# Substitutions in a minibinder against a Dr family adhesin

The target is the Dr family adhesin structural subunit from Enterobacteriaceae.

Target sequence: MKKKLIAAAVLFMTANMANAATLDNTSSVKADFEVVGGCTVSGTWTGEQVPAAVYQGSAKRVGVLGISLSGCTSQVYFEGTDKNSDGLPQATDPKGNKIIIVPSFNTLNTLVSKDATLNVFYSKNSLNDGDTLSVELVNRDQWNAKAGKHTMTLNVGTYSI

Starting binder sequence: MSEKKRKLVEKLAEYWRIEEEDAELFVEVIRESGAKDPESVRKILKERNALTPDRMTDEQIEEMVDLTLEVLN

Modelled complex:
């Protein structure tokens, strides 16, 4: 005979149960903020109009790379995205031939050096905020320059030990 | 310019096929680097040798190390 024997224990729900908290009516706030004063590097290119001819090595300036620094004091670097086996920048002519491009000899004396481990050219001195380094680039080897568009892409950035 | 320095500048200009003014400036780059031993001078010469219009052979590099040390002393 299992009639109705259990009565609910309503009496003990007083103070101890009242300690449970609930979180209700929730909304979200997007709390973005900006950190400023970061170091940035930009590059500019002033290309030459090169007459079609045979040039001796280092005889022809092909352009000037400008490397500008903002928001810090640092040495800067550049590199070719297309490099020969020694890590030197290469331009590509209309027929797909590679032309090795390097800083002029005077630029190597005064403005930049090569890092043989990273295969980049880096500034001998640090630049300050707002400074621009101008790097004259030339053909390294004898070059039979053919008419048409020559392409090269250079990376620029900061150089730290 | 000393006779030893003139010879060094003329040889650099000949072997690398560069202007003598640029070769003379390069000699000052070596002097300012503080290099005083054959290995340090060889390193500087080999690094630049990869970037020049013409390139020295290993024998020419050793000749030029010796000439450079004569100027730096």
């Amino acid at each position: 005979m299992k009639k109705k024997l259990i009565a609910a224990a309503v009496l003990f729900m007083t103070a101890n149960m009242a300690n449970a908290a609930t979180l209700d009516n929730t909304s979200s706030v997007k709390a973005d903020f900006e950190v400023v004063g970061g170091c940035t590097v930009s590059g500019t290119w002033t290309g030459e109009q090169v007459p079609a001819a045979v040039y001796q090595g280092s005889a022809k300036r092909v352009g000037v790379l400008g490397i500008s620094l903002s928001g810090c004091t640092s040495q800067v670097y550049f590199e070719g995205t297309d490099k020969n086996s020694d890590g030197l920048p290469q331009a590509t002519d209309p027929k797909g031939n590679k032309i090795i491009i390097v800083p002029s000899f005077n630029t190597l004396n005064t403005l930049v050096s090569k890092d043989a481990t990273l295969n980049v050219f880096y500034s001998k001195n640090s630049l300050n905020d707002g400074d621009t380094l101008s790097v004259e680039l030339v053909n390294r080897d004898q070059w039979n320059a053919k008419a048409g568009k020559h392409t090269m892409t250079l990376n620029v950035g900061t150089y730290s030990i | 310019m000393s006779e030893k320095k003139r010879k060094l500048v003329e040889k650099l200009a000949e072997y690398w096929r560069i202007e003598e003014e640029d070769a003379e400036l390069f000699v000052e780059v070596i002097r300012e680097s503080g290099a005083k031993d054959p290995e340090s001078v060889r390193k500087i010469l080999k690094e630049r040798n990869a970037l020049t219009p013409d390139r020295m052979t290993d024998e020419q590099i050793e000749e030029m190390v010796d000439l450079t040390l004569e100027v730096l002393n």

All structures and outcomes here are computed rather than measured, and real binding may differ.

## 1. Positions 22, 26 and 51

The first mutant has leucine in place of Asp22, methionine in place of Phe26 and valine in place of Leu51. In the starting binder, Asp22 and Phe26 touch target Phe105, the Asp22 backbone hydrogen-bonds to target Asn109, and Leu51 rests against target Leu88, Leu108 and Phe121.

According to the structural model, these substitutions greatly decrease binding, so the starting design remains the current lead. No reliable bound arrangement emerges. Valine may be too short for the hydrophobic patch that leucine reaches, though its effect is not isolated.

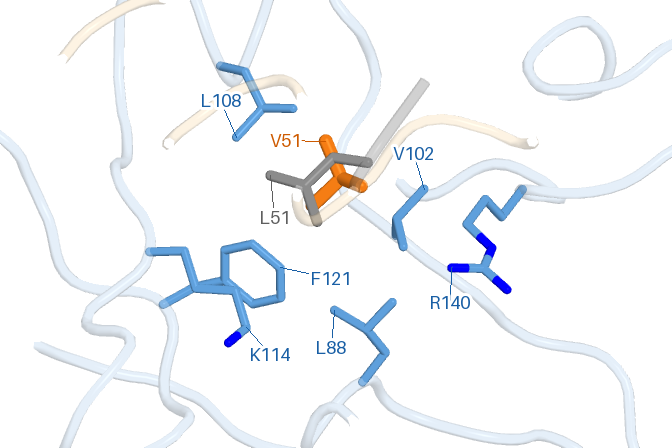
Valine in place of binder Leu51 near target Leu88, Leu108 and Phe121, with the old side chain gray, the new one orange and target residues blue. The close-ups each come from a single predicted structure, whose polar contacts are dashed; the description keeps to bonds found in a majority of the models.

## 2. Positions 25, 48, 51 and 55

This mutant puts valine in place of Leu25, leucine in place of Arg48, glutamine in place of Leu51 and glutamate in place of Arg55. Leu25 touches target Asn109, while Arg48 lies against target Phe105 and Leu108 and hydrogen-bonds to the target's Asn109 and Leu108 backbone. Leu51 covers the hydrophobic patch, and Arg55 forms a salt bridge with target Asp141.

What the set does, in the prediction, is sharply reduce binding. The model cannot place the mutant with confidence. Lost hydrogen bonds, a polar group on the patch and a reversed charge could all contribute.

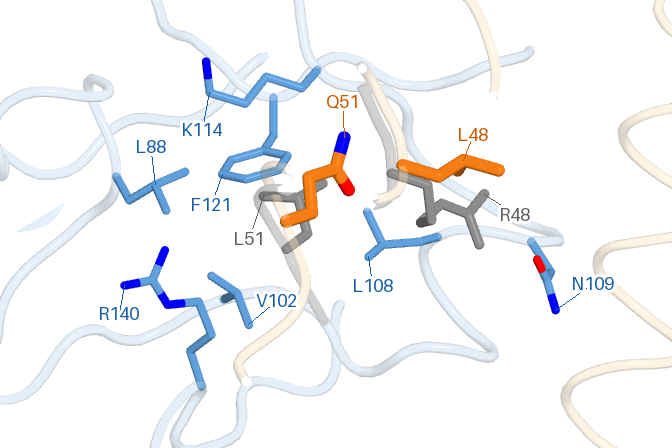
Glutamine in place of Leu51 and leucine in place of Arg48, overlaid on the earlier pose near target Leu88, Leu108, Asn109 and Phe121.

## 3. Positions 17, 25, 53 and 55

The binder takes valine in place of Arg17, threonine in place of Leu25, tyrosine in place of Pro53 and methionine in place of Arg55. Arg17 grazes target Gln56 and Gly57, Leu25 meets target Asn109, Pro53 sits against target Gly57 and Ser58, and Arg55 pairs with target Asp141.

Should the binder carry these substitutions, its predicted affinity will fall steeply. Its contacts are uncertain, but methionine cannot keep the salt bridge, and tyrosine may fit the loop poorly.

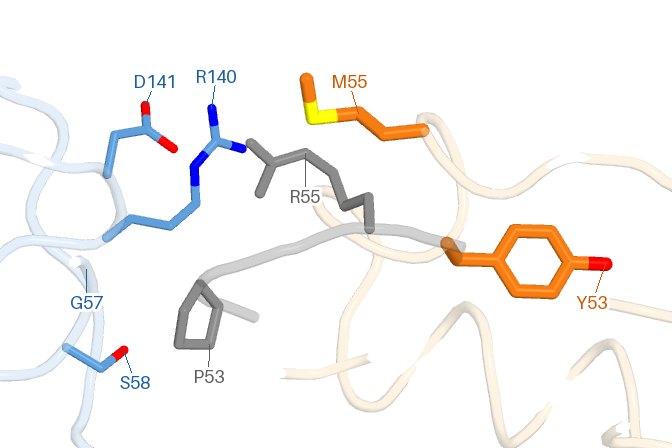
Methionine in place of Arg55 and tyrosine in place of Pro53, overlaid on the earlier pose near target Gly57, Ser58, Arg140 and Asp141.

## 4. Positions 17, 22, 52 and 53

Here the binder has asparagine in place of Arg17, tyrosine in place of both Asp22 and Pro53, and glutamate in place of Thr52. Asp22 and Thr52 contact target Phe105, while Arg17 and Pro53 border the target loop from Gln56 to Ser58.

Computed for this mutant: much weaker binding. No dependable complex is found. A bulky ring and a new charge beside target Phe105 might disturb the packing around it.

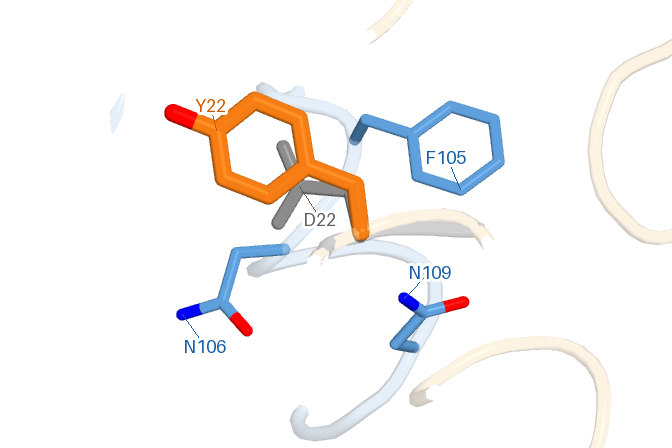
Tyrosine in place of Asp22, overlaid on the earlier pose near target Phe105, Asn106 and Asn109.

## 5. Positions 17, 25, 26 and 55

This mutant carries methionine in place of Arg17, phenylalanine in place of both Leu25 and Arg55, and tyrosine in place of Phe26. On the binder's second helix, Leu25 meets target Asn109 and Phe26 meets target Phe105. Arg17 brushes the target loop, and Arg55 supplies the salt bridge.

Per the model, the combination severely impairs recognition of the target. The binder's placement is unresolved. Larger side chains may crowd this helix face, and the salt bridge is no longer possible.

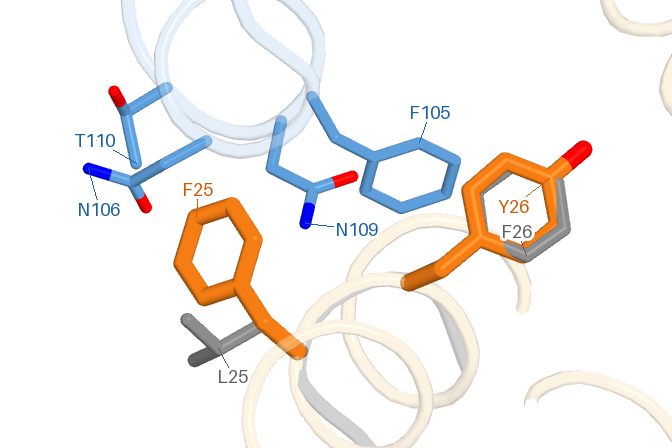
Phenylalanine in place of Leu25 and tyrosine in place of Phe26, overlaid on the earlier pose near target Phe105 and Asn109.

## 6. Positions 17, 22, 25 and 50

The binder receives glutamate in place of both Arg17 and Asp22, methionine in place of Leu25 and leucine in place of Ala50. Arg17 skims the target loop, Asp22 and Leu25 engage target Asn109, and the Ala50 backbone hydrogen-bonds to target Arg140.

The substitutions markedly reduce predicted affinity. With no trustworthy pose the cause stays open, although longer side chains at 22 and 25 could push the binder off the target's helix.

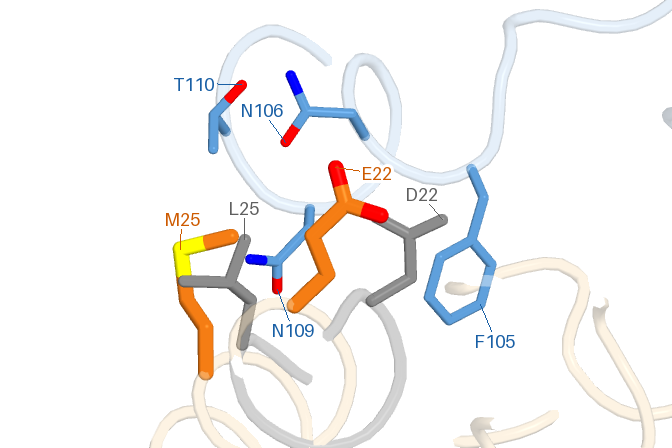
Glutamate in place of Asp22 and methionine in place of Leu25, near target Phe105, Asn106 and Asn109.

## 7. Positions 22, 26 and 50

This mutant has arginine in place of Asp22, tryptophan in place of Phe26 and threonine in place of Ala50. Asp22 and Phe26 both touch target Phe105, and Ala50 bonds through its backbone to target Arg140.

According to the structural model, these changes strongly decrease binding. The mutant finds no convincing position, perhaps because arginine and tryptophan need more room than the site offers.

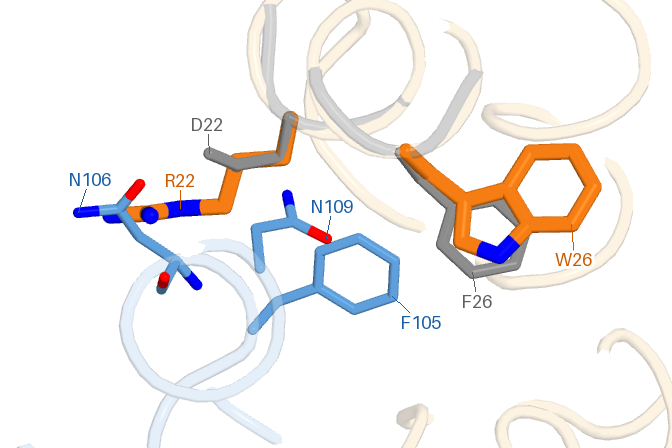
Arginine in place of Asp22 and tryptophan in place of Phe26, overlaid on the earlier pose near target Phe105 and Asn109.

## 8. Positions 17, 26 and 48

The binder substitutions are lysine in place of Arg17, tyrosine in place of Phe26 and glutamine in place of Arg48. Arg17 hardly reaches the target, whereas Phe26 and Arg48 touch target Phe105, and Arg48 hydrogen-bonds to target Leu108 and Asn109.

What this trio does, basically, is cut predicted binding by a wide margin. New contacts cannot be assigned. Glutamine may fall short of arginine's partners, and tyrosine's hydroxyl may be costly to bury.

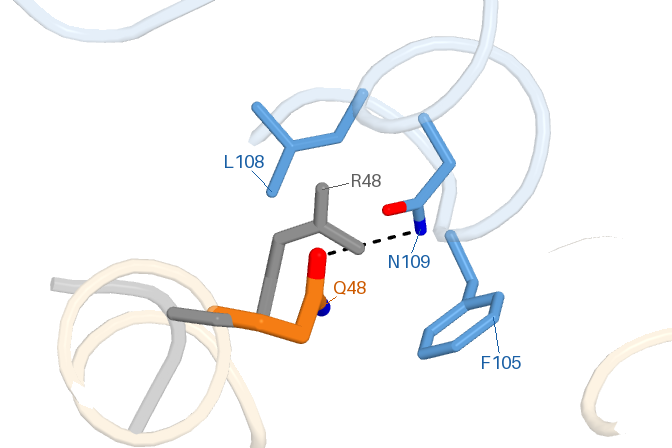
Glutamine in place of Arg48, near target Phe105, Leu108 and Asn109.

## 9. Position 51

The only substitution is asparagine in place of Leu51, which extends from the binder's third helix to target Leu88, Leu108 and Phe121.

Should the binder carry this asparagine, its affinity is expected to drop sharply. The model offers no settled pose. A small polar amide is likely a poor partner for three hydrophobic side chains, a reading consistent with the earlier valine and glutamine mutants.

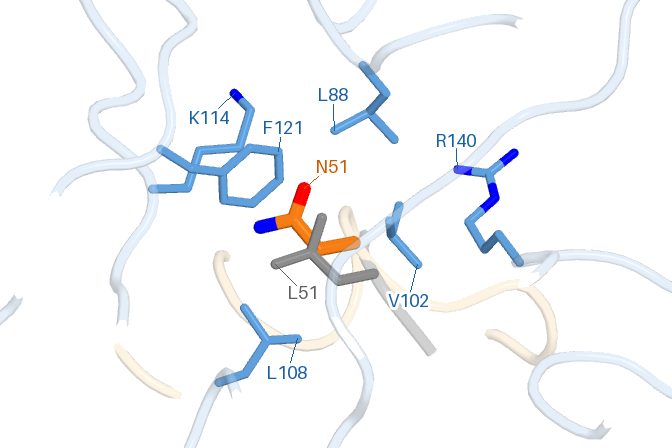
Asparagine in place of Leu51, overlaid on the earlier pose near target Leu88, Leu108 and Phe121.

## 10. Positions 50, 54 and 64

This mutant has valine in place of Ala50, histidine in place of Asp54 and alanine in place of Met64. Only Ala50 has a steady contact, its backbone bond to target Arg140.

Computed for these substitutions: much tighter binding, and all three enter the current lead. Val50 keeps the bond and adds packing against target Asp86, while His54 and Ala64 make no lasting contact. The added packing may help, as may losing the charge at 54, but the effects cannot be separated.

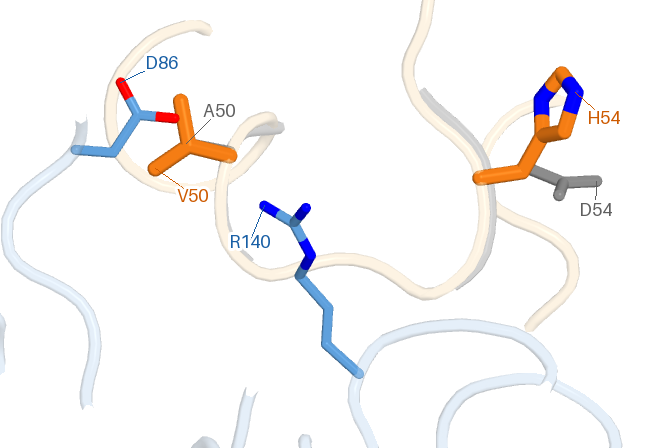
Valine in place of Ala50 and histidine in place of Asp54, with target Asp86 and Arg140.

## 11. Position 26

The current lead receives asparagine in place of Phe26, whose ring lies against target Phe105.

Per the model, this substitution greatly impairs recognition, and it is not kept. Asn26 only grazes target Phe105 and Asn109. Binder Trp16 and Arg48 also lose contact with target Phe105, and binder Asp22 loses its backbone bond to target Asn109. The ring at 26 therefore seems to support a whole cluster of contacts.

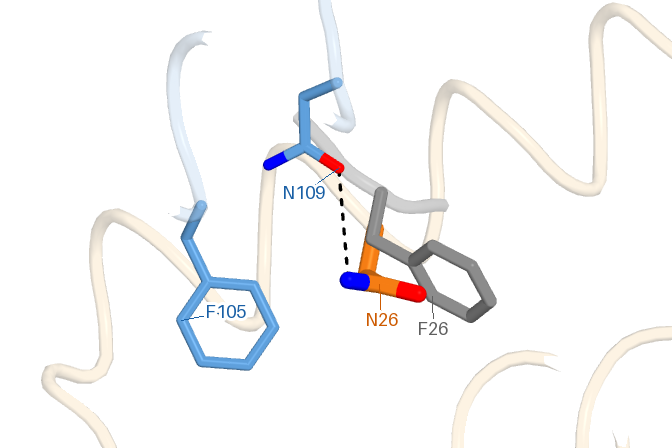
Asparagine in place of Phe26, near target Phe105 and Asn109.

## 12. Positions 22, 26 and 48

This mutant has glutamate in place of Asp22 and methionine in place of both Phe26 and Arg48. All three original residues touch target Phe105, and Asp22 and Arg48 hydrogen-bond to target Asn109.

The substitutions heavily reduce modelled affinity, leaving no credible pose. Methionine is hydrophobic, but it probably cannot stand in for either a flat ring or arginine's hydrogen bonds.

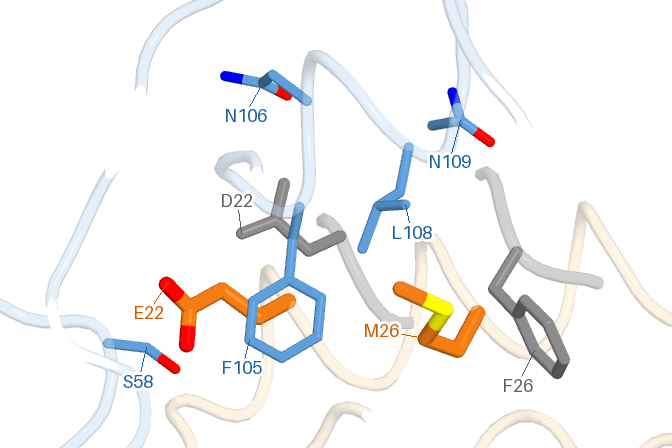
Glutamate in place of Asp22 and methionine in place of Phe26, near target Phe105, Leu108 and Asn109.

## 13. Position 53

The binder takes glycine in place of Pro53, a loop residue resting on target Gly57 and Ser58.

According to the structural model, glycine increases binding, and it joins the current lead. Gly53 only brushes target Arg140 and Asp141. Binder Arg55 now lies against target Gly57 and hydrogen-bonds to its backbone and to target Ser58, leaving both its salt bridge and the like-charged target Arg140. Binder Leu51 loses a contact with target Lys114. A more flexible loop plausibly permits this rearrangement.

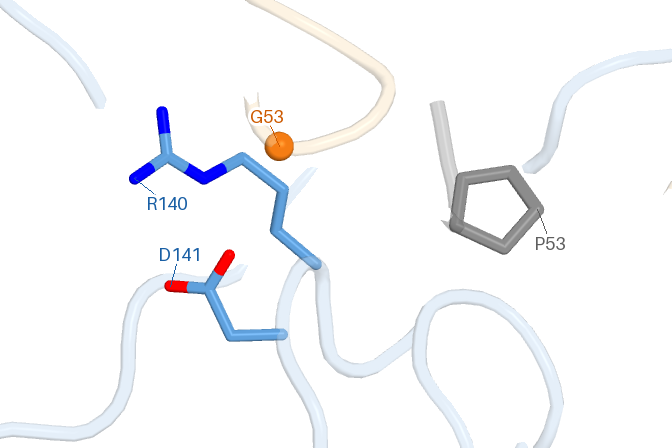
Glycine in place of Pro53 near target Arg140 and Asp141, with the old binder overlaid on the new pose.

## 14. Positions 5, 23, 53 and 73

This mutant carries glutamate in place of Lys5, methionine in place of both Ala23 and Gly53, and glutamine in place of Asn73. Apart from the light touch of Gly53, none contacts the target steadily.

What the set does, in the prediction, is boost binding, and all four are carried forward. Met23 reaches target Phe105, and Met53 nestles among target Gln56, Ser58, Ala59, Asp141 and Gln142. Binder His54 gains hydrogen bonds to the target backbone at Gln56 and Gly57. In exchange, binder Val50 and Thr52 lose their packing, and Arg55 gives up its bond to target Gly57 and returns near target Arg140. The methionines are the likeliest contributors, since Glu5 and Gln73 lack steady contacts, but neither is tested alone.

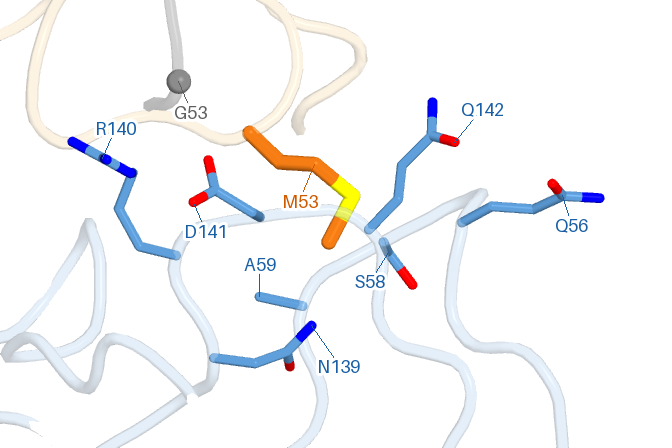
Methionine in place of Gly53 near target Gln56, Ser58, Ala59, Asp141 and Gln142, with the old binder overlaid on the new pose.

## 15. Positions 18, 22 and 48

The binder has threonine in place of Ile18, alanine in place of Asp22 and asparagine in place of Arg48. Each original residue helps surround target Phe105.

Should the binder carry these substitutions, its computed affinity will fall far below the current lead's. No firm pose results. Smaller side chains may leave the target ring exposed, and asparagine may not reach arginine's hydrogen-bond partners.

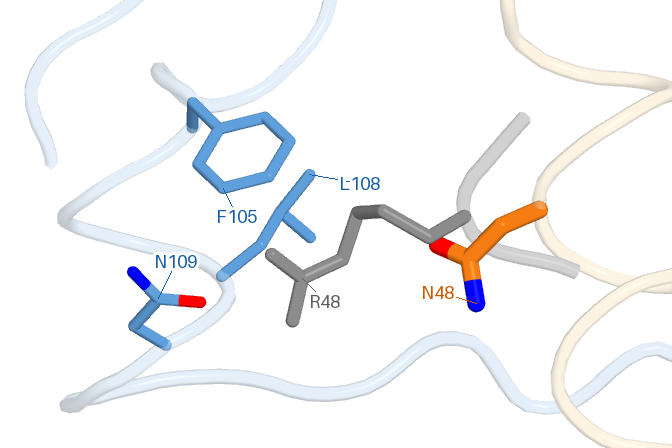
Asparagine in place of Arg48, overlaid on the earlier pose near target Phe105, Leu108 and Asn109.

## 16. Positions 16, 26, 52 and 54

This mutant puts leucine in place of both Trp16 and Phe26, methionine in place of Thr52 and lysine in place of His54. Trp16 and Phe26 contact target Phe105, Thr52 grazes target Phe105 and Arg140, and His54 bonds to the target loop's backbone.

Computed for this combination: far weaker binding, with no reliable geometry. Removing two aromatic partners of target Phe105 is a plausible cause, though the loop changes may also matter.

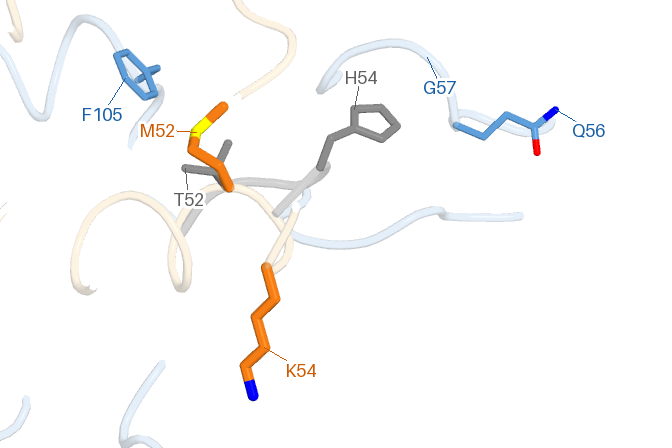
Lysine in place of His54 and methionine in place of Thr52, overlaid on the earlier pose near target Gln56, Gly57 and Phe105.

## 17. Positions 22, 51 and 55

The binder receives asparagine in place of Asp22 and methionine in place of both Leu51 and Arg55. Asp22 meets target Phe105 and Asn109, Leu51 covers the hydrophobic patch, and Arg55 again pairs with target Asp141 in the current lead.

Per the model, these substitutions severely impair recognition. Where the mutant sits is unclear. The patch may need leucine's branched shape as well as its hydrophobicity, but two charges disappear at the same time.

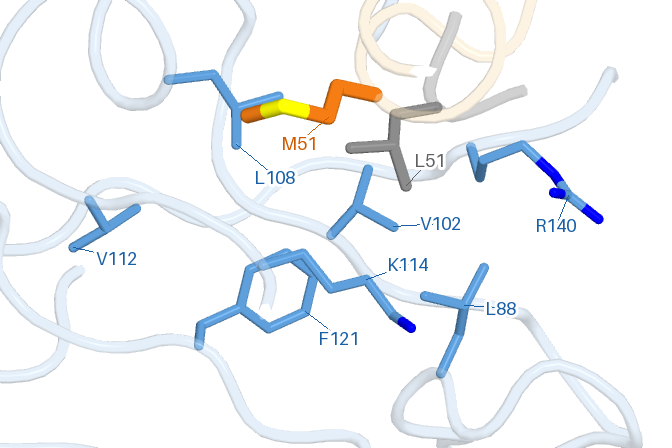
Methionine in place of Leu51, overlaid on the earlier pose near target Leu88, Leu108 and Phe121.

## 18. Position 53

This mutant has lysine in place of Met53, which touches target Gln56, Ser58, Ala59, Asp141 and Gln142.

The lysine substitution greatly reduces predicted affinity and is not kept. No confident complex emerges. Despite the nearby target Asp141, partly burying a charge may be costly, and target Arg140 may repel it. Proline, glycine and methionine all avoid that problem.

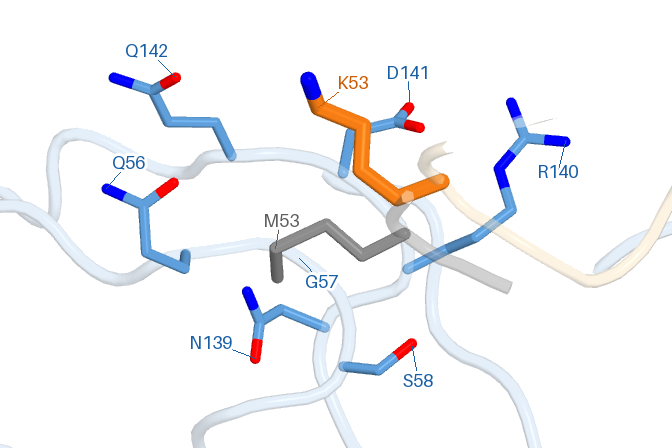
Lysine in place of Met53, near target Gln56, Ser58, Arg140 and Asp141.

## The resulting design and what the target favors

The best design is mutant 14, predicted to bind far better than the start. It carries Glu5, Met23, Val50, Met53, His54, Ala64 and Gln73.

Final binder sequence: MSEKERKLVEKLAEYWRIEEEDMELFVEVIRESGAKDPESVRKILKERNVLTMHRMTDEQIEEAVDLTLEVLQ

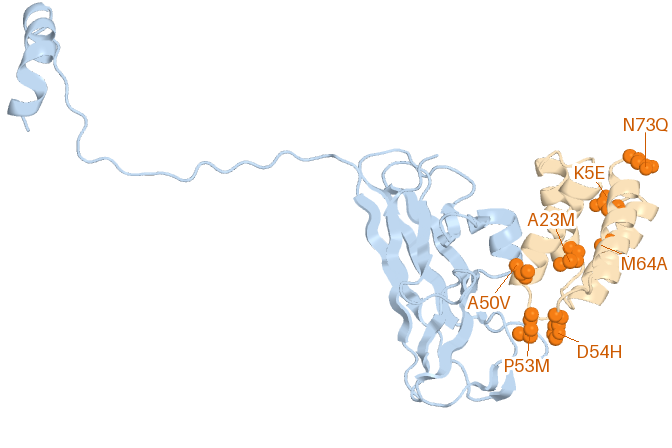
The whole final complex, with the target pale blue, the binder pale orange and side chains that differ from the start as orange spheres.

The predictions favor a binder that surrounds target Phe105 and covers the target patch of Leu88, Leu108 and Phe121. Single substitutions support an aromatic phenylalanine at binder position 26 for the first job and leucine at 51 for the second. Hydrophobic Trp16, Ile18 and Met23, compact Asp22 and long, hydrogen-bonding Arg48 complete the binder's enclosure of the ring, while its aliphatic Leu25 and Val29 meet target Asn109. These roles rest on modelled contacts and, for most, combined substitutions.

Against the target's loops, the predictions favor valine at binder position 50, uncharged methionine at 53, hydrogen-bonding histidine at 54 and arginine at 55. They disfavor small polar residues at 26 or 51, a positive charge at 53 and, less certainly, replacing Asp22, Leu25, Arg48 or Arg55.